Substitutions in a minibinder against a bacterial plasmid stabilization system protein

The surface covered by the binder lay across the helices and adjoining strands of a bacterial plasmid stabilization system protein, where exposed aromatic and aliphatic side chains sat among charged ones. All structures and binding changes described here were computational predictions, not experimental observations.

The target sequence was: MKYTVHIILDAEKDLFEIYDYIKKAGSPQNAKTIFSEIETACRNLSFNPEKGHYPPELQRIDVYDYREIHVKVYRILYEIIRSDVFIHCILDGRRNISEILQRRNLR

The 90-residue starting binder was: QSNTAKALEFMKKIIAMADALDGKESPMKAKVTENYLEFIDVEEGTVEVRVPRKELEGLSKKEARRRIAERVYEQNKDDHQKVLDKYNNR

The binder's first helix ran from target V5 and I7 past F35 and F16 to K23. Its second helix crossed target L9 and reached the strands around F86. Each substitution was made in the working design, the best one so far, and compared with it.

Bearing the D22S substitution, the binder was predicted to bind far less strongly. At the end of the first helix, D22 had formed a salt bridge with target K23, despite lying near target D20. The serine variant could not be placed reliably, so blaming the missing charge remained an inference.

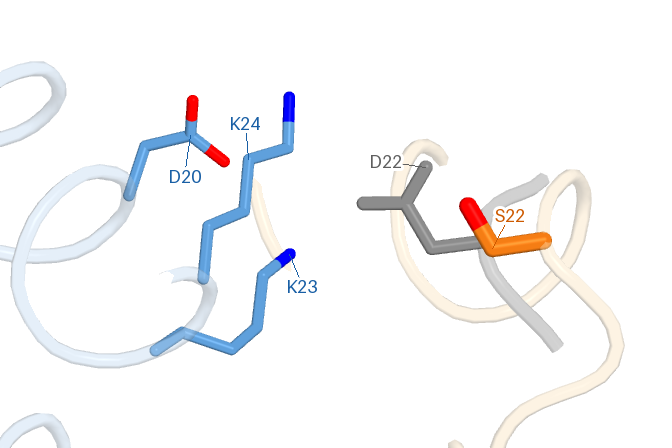
D22S, overlaid on the earlier pose near target D20, K23 and K24, with the old side chain gray, the new one orange and target residues blue. Dashes in these pictures mark polar contacts in a single prediction; the text counts only contacts that most of the models share.

With F10R, in the first helix, modelled binding got far better. The phenylalanine had only grazed target E12, whereas arginine formed a salt bridge with it, plausibly a better use of an exposed carboxylate. Elsewhere, binder R65 gained a salt bridge to target D20, and binder T4 lost a backbone hydrogen bond. This became the working design.

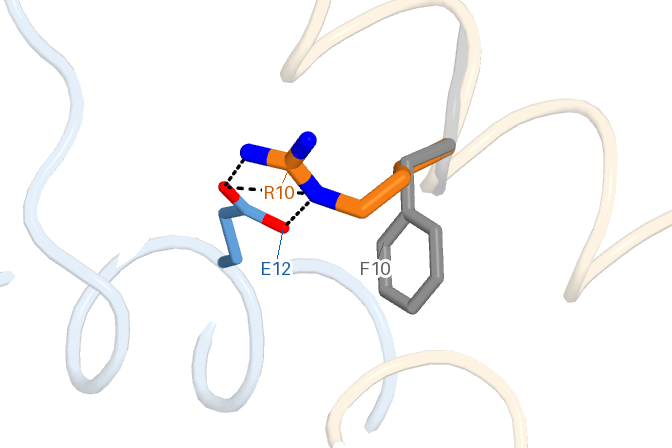
F10R beside target E12.

R66K appeared detrimental to predicted binding. Arginine had reached from the second helix to pair with target E17, but lysine found no lasting partner, and the bridge from binder E70 to target K13 also disappeared. Keeping the charge did not preserve the contacts, although their loss need not have caused the decline.

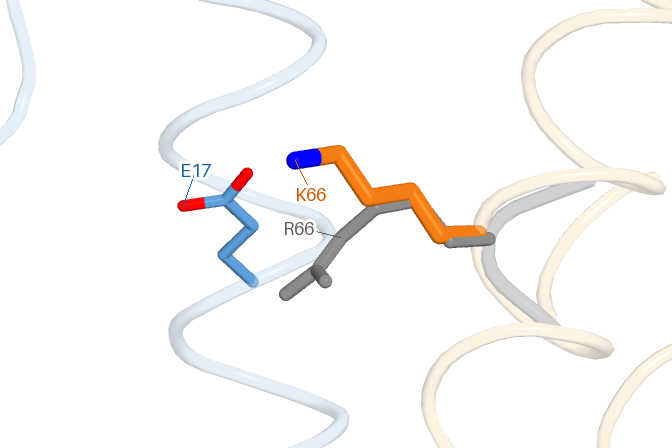
R66K beside target E17.

The next design carried K86A, with no net effect on computed binding. Late in the second helix, lysine had rested against target H6 and F86 and paired with D84. Alanine kept only the F86 contact, while binder V83 settled against target I8. The salt bridge seemed dispensable, but without a gain, K86 stayed.

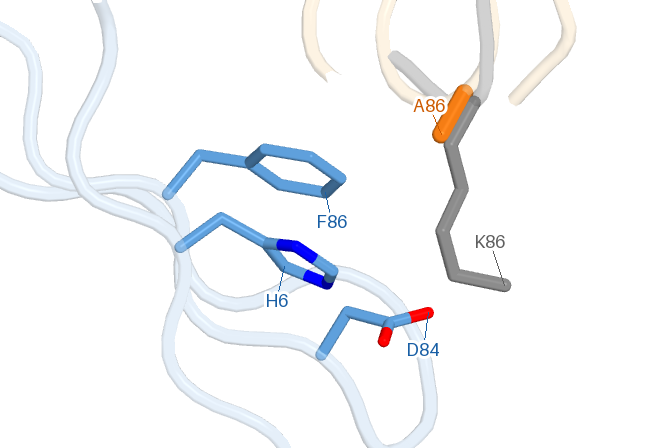
K86A with target H6, D84 and F86.

Carrying R10H, the binder was expected to bind less strongly. Histidine, shorter and mostly neutral, scarcely reached target E12. The lost salt bridge apparently outweighed new contacts elsewhere, including a hydrogen bond from binder H80 to the same glutamate.

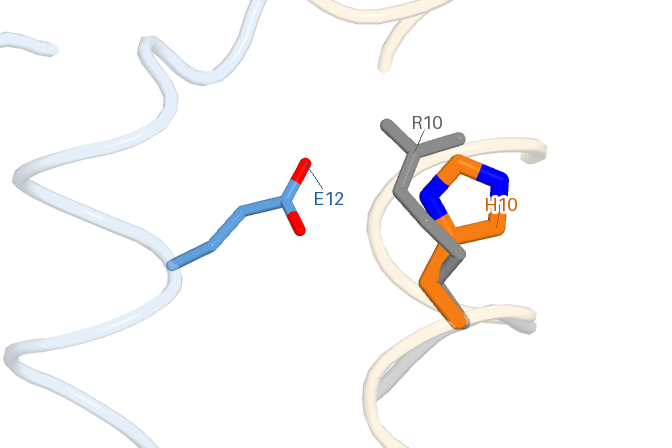
R10H beside target E12.

As for R66Q, predicted binding stayed about where it was. Glutamine gave up the bridge to target E17 and merely brushed that residue and F16. Losing the bridge therefore could not by itself explain the earlier lysine result. The working design kept R66.

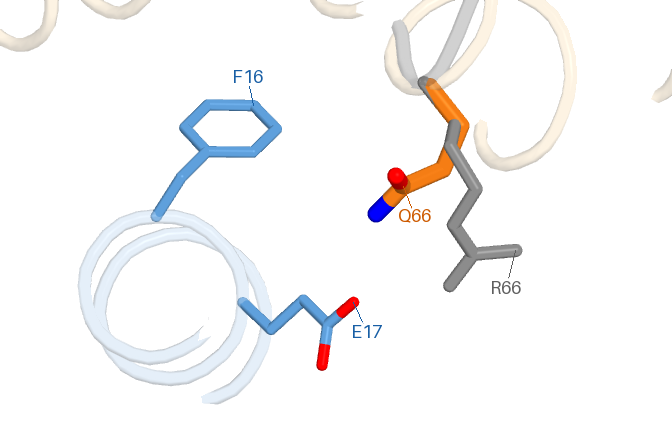
R66Q with target F16 and E17.

T4L appeared beneficial to binding in the model. Near the start of the first helix, threonine had hydrogen-bonded to the backbone of target V5. Leucine instead nestled among target V5, I7, C42 and R43, and covering this largely nonpolar patch probably repaid the lost bond. Binder A7 lost contact with target I7. T4L was carried forward alongside F10R.

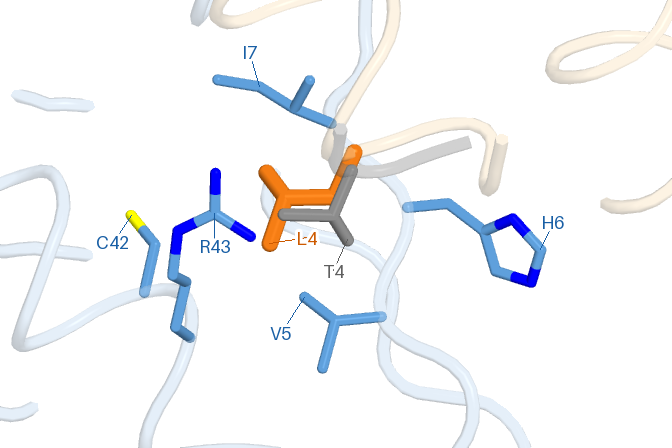
T4L among target V5, H6, I7, C42 and R43.

The binder was next changed by A69S, and a large predicted impairment followed. This second-helix alanine had lain against target F16, while serine made no consistent contact. A hydroxyl may have been too polar, or simply too much extra bulk, beside the ring. Binder R65 also lost its bridge to target D20.

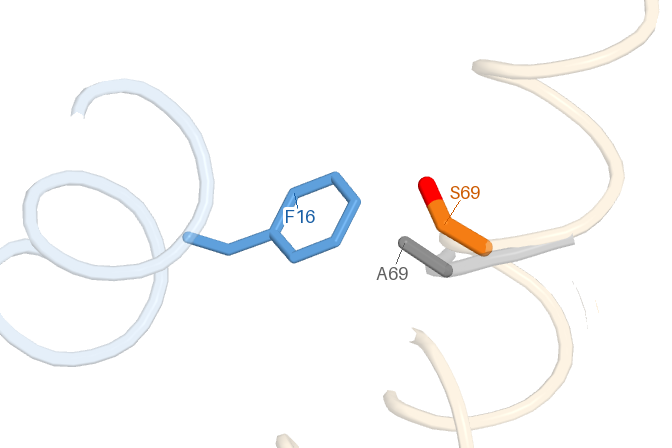
A69S beside target F16.

With V83F in its second helix, the binder was computed to bind far less strongly. Valine had only skimmed target H6, I7, I8 and F86, and phenylalanine pressed against all of them. Binder N3 changed its hydrogen-bond partner and binder K86 left target F86, so the ring may have crowded its neighbours, but the contacts gave no clear explanation.

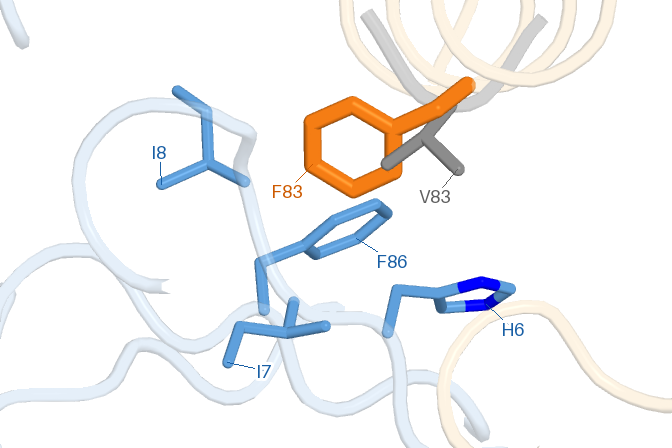
V83F among target H6, I7, I8 and F86.

When it came to R10A, predicted binding got far worse. Alanine hardly reached target E12, and both that salt bridge and the one from binder R65 to target D20 vanished. Phenylalanine, histidine and alanine had now all fallen short of arginine, suggesting that this position needed reach and positive charge.

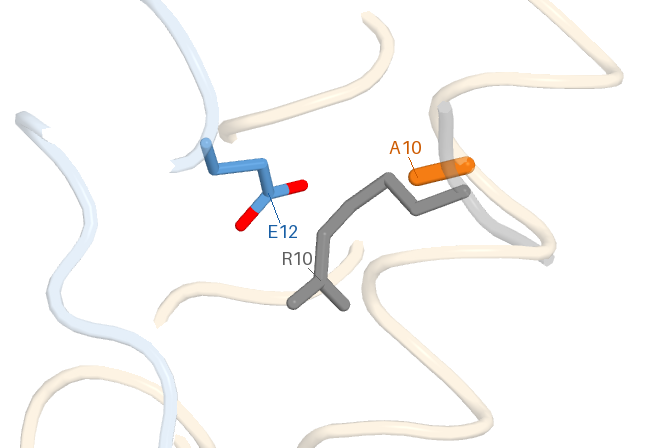
R10A beside target E12.

H80F appeared strongly detrimental to modelled binding. The second-helix histidine had leaned on target L9, but phenylalanine made only glancing contact, and binder K86 came away from target F86. A more hydrophobic ring thus did not pack better beside a leucine, perhaps because histidine's size or polarity suited the position.

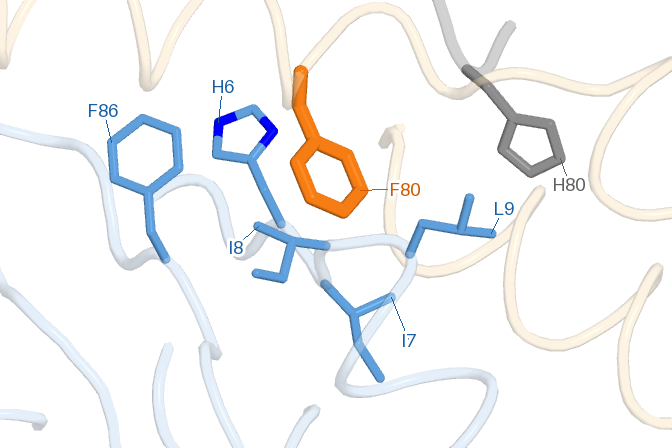
H80F near target I8, L9 and F86, with the old binder overlaid on the new pose.

A18D came next, with no net change in predicted binding. The first-helix alanine had touched target F16, whereas aspartate hydrogen-bonded to target Y19 and paired with K23. Binder D19 lost its own bridge to that lysine, so the design seemed to trade one interaction for another. A18 was retained.

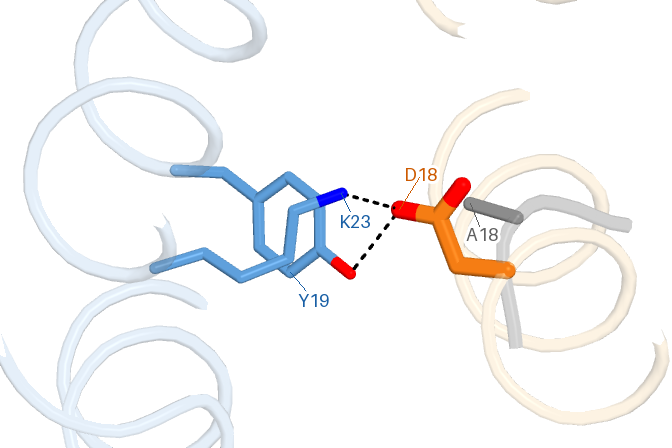
A18D near target Y19 and K23, with the old binder overlaid on the new pose.

Bearing A69V, the binder was predicted to hold the target far less strongly. Valine still met target F16, but binder R65 lost its bridge to target D20 and binder N3 shifted its hydrogen bond, just as with serine. Since polar and nonpolar replacements both fared badly, the likeliest reading was that little more than a methyl group fitted here.

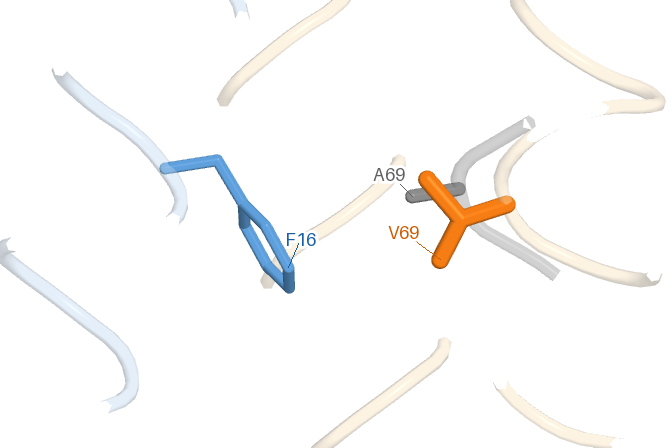
A69V beside target F16.

With R65L, computed binding got better. The second-helix arginine had paired with target D20, but also sat near the like charges of target K23 and K24. Leucine lay against target F16 instead, and binder L8 gained contact with target F35. Relieving repulsion while covering an aromatic ring probably outweighed the lost pairing. R65L joined the working design.

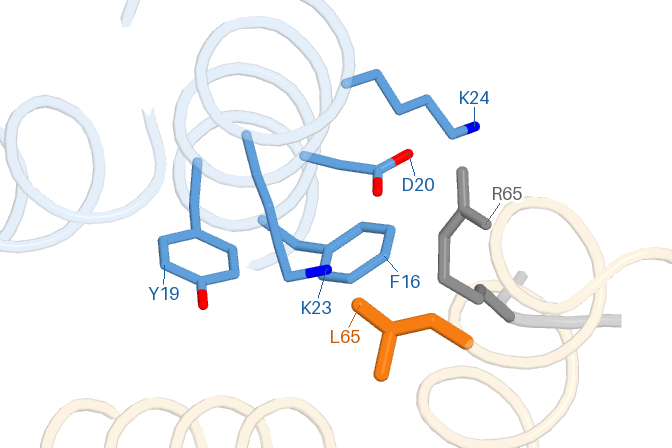
R65L with target F16, Y19, D20, K23 and K24.

A7L appeared highly damaging to predicted binding. In the first helix, alanine had contacted target E12, and leucine added I7 and L15. However, neighbouring binder L8 lost its packing against target E39 and R43, suggesting that the extra bulk disturbed the seating of the helix.

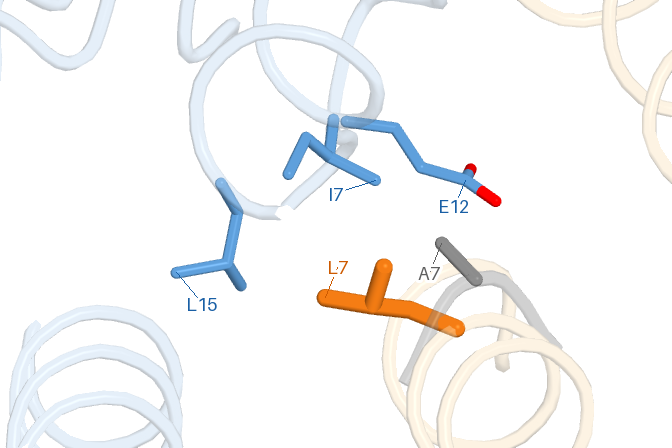
A7L with target I7, E12 and L15.

The binder was then changed by D22Y, and modelled binding was greatly impaired. Tyrosine packed against target K24 and hydrogen-bonded to it, but gave up the salt bridge to K23, while binder M11 withdrew from target F16 and Y19. Together with the serine result, this pointed to a need for negative charge here.

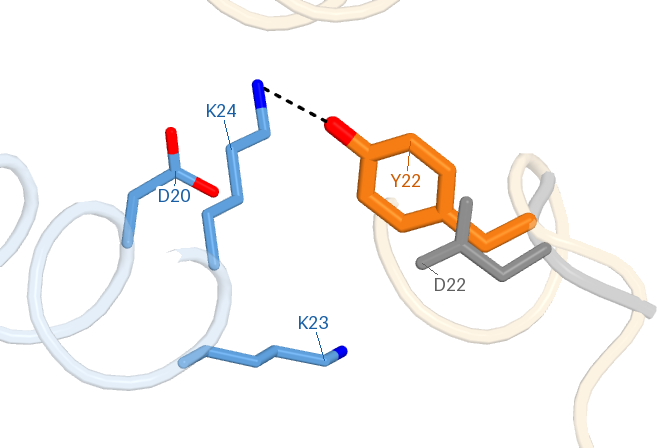
D22Y near target D20, K23 and K24, with the old binder overlaid on the new pose.

Carrying L59M, the binder was expected to bind with essentially unchanged strength. Neither side chain at this loop position kept contact with the target, which fitted the neutral result. The substitution was not kept.

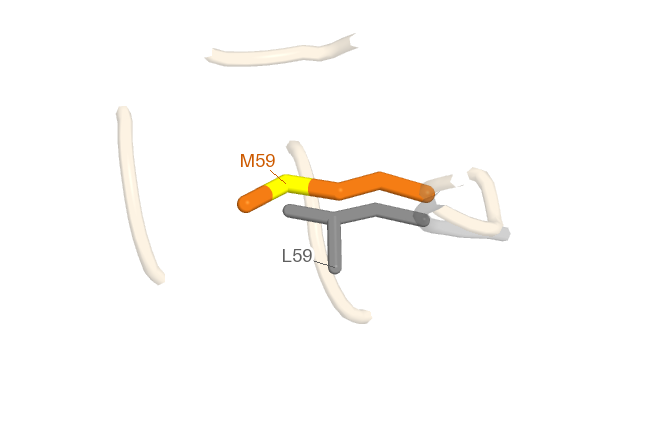
L59M, with no target residue close enough to draw.

As for Y73F, computed binding stayed roughly level. Both rings reached from the second helix to target L9, E12 and K13, and phenylalanine also met F16. The hydroxyl seemed to matter little, and tyrosine remained.

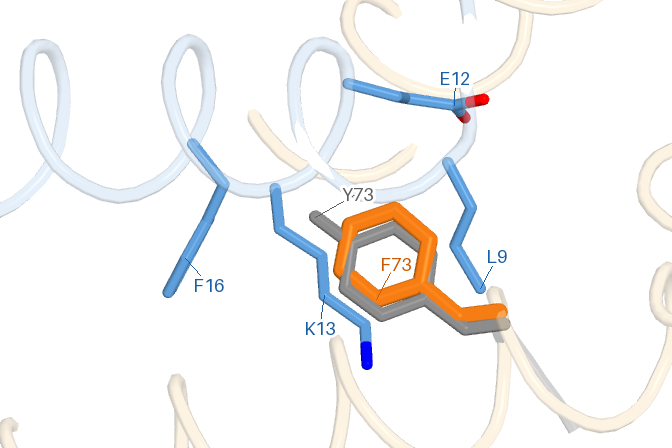
Y73F with target L9, E12, K13 and F16.

K24W appeared severely detrimental to predicted binding. This binder loop lysine had only just reached target P28, and tryptophan packed against the proline. Contacts along the first helix rearranged: binder I15 and A18 gained target F16, but binder M11 lost target F16 and Y19, and binder L8 lost target F35. The peripheral contact may have come at the expense of central packing.

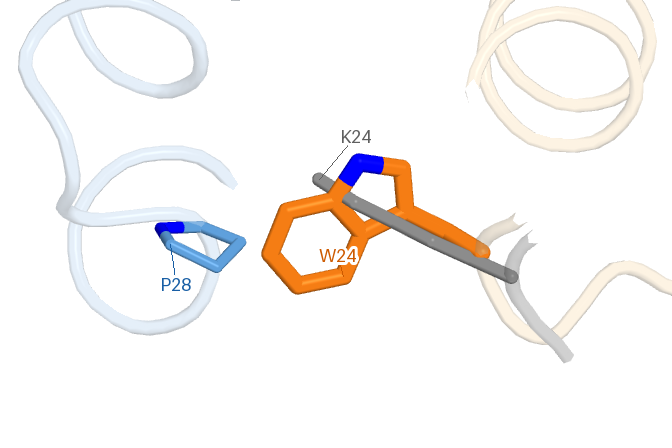
K24W near target P28, with the old binder overlaid on the new pose.

The best design overall combined T4L, F10R and R65L. It ranked far above the start in predicted binding, and its interface was modelled with confidence.

Its sequence was: QSNLAKALERMKKIIAMADALDGKESPMKAKVTENYLEFIDVEEGTVEVRVPRKELEGLSKKEALRRIAERVYEQNKDDHQKVLDKYNNR

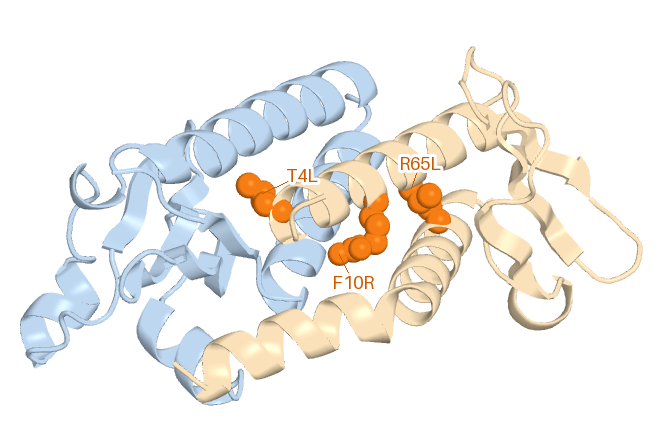
The final complex, with the target pale blue, the binder pale orange and the side chains changed by T4L, F10R and R65L as orange spheres.

Taken together, the predictions favored a binder with nonpolar packing flanked by well-placed charges. They preferred leucine at binder position 4, against target V5, I7 and C42, and at position 65, against target F16 and free of repulsion from the nearby lysines. Binder L8, M11, I14 and I15 covered the aromatic surface of the target helices and Y87 covered the strands, although none was varied. The charges that seemed to matter most were binder R10 opposite target E12 and binder D22 opposite target K23. Position 66 accepted arginine or glutamine but fared worse with lysine, position 73 took tyrosine or phenylalanine, and position 86 tolerated alanine.

The predictions also favored keeping alanine at binder positions 7 and 69, histidine at 80 and valine at 83, and avoiding tryptophan at 24. Larger side chains at these sites lowered predicted binding sharply, even when they touched more of the target.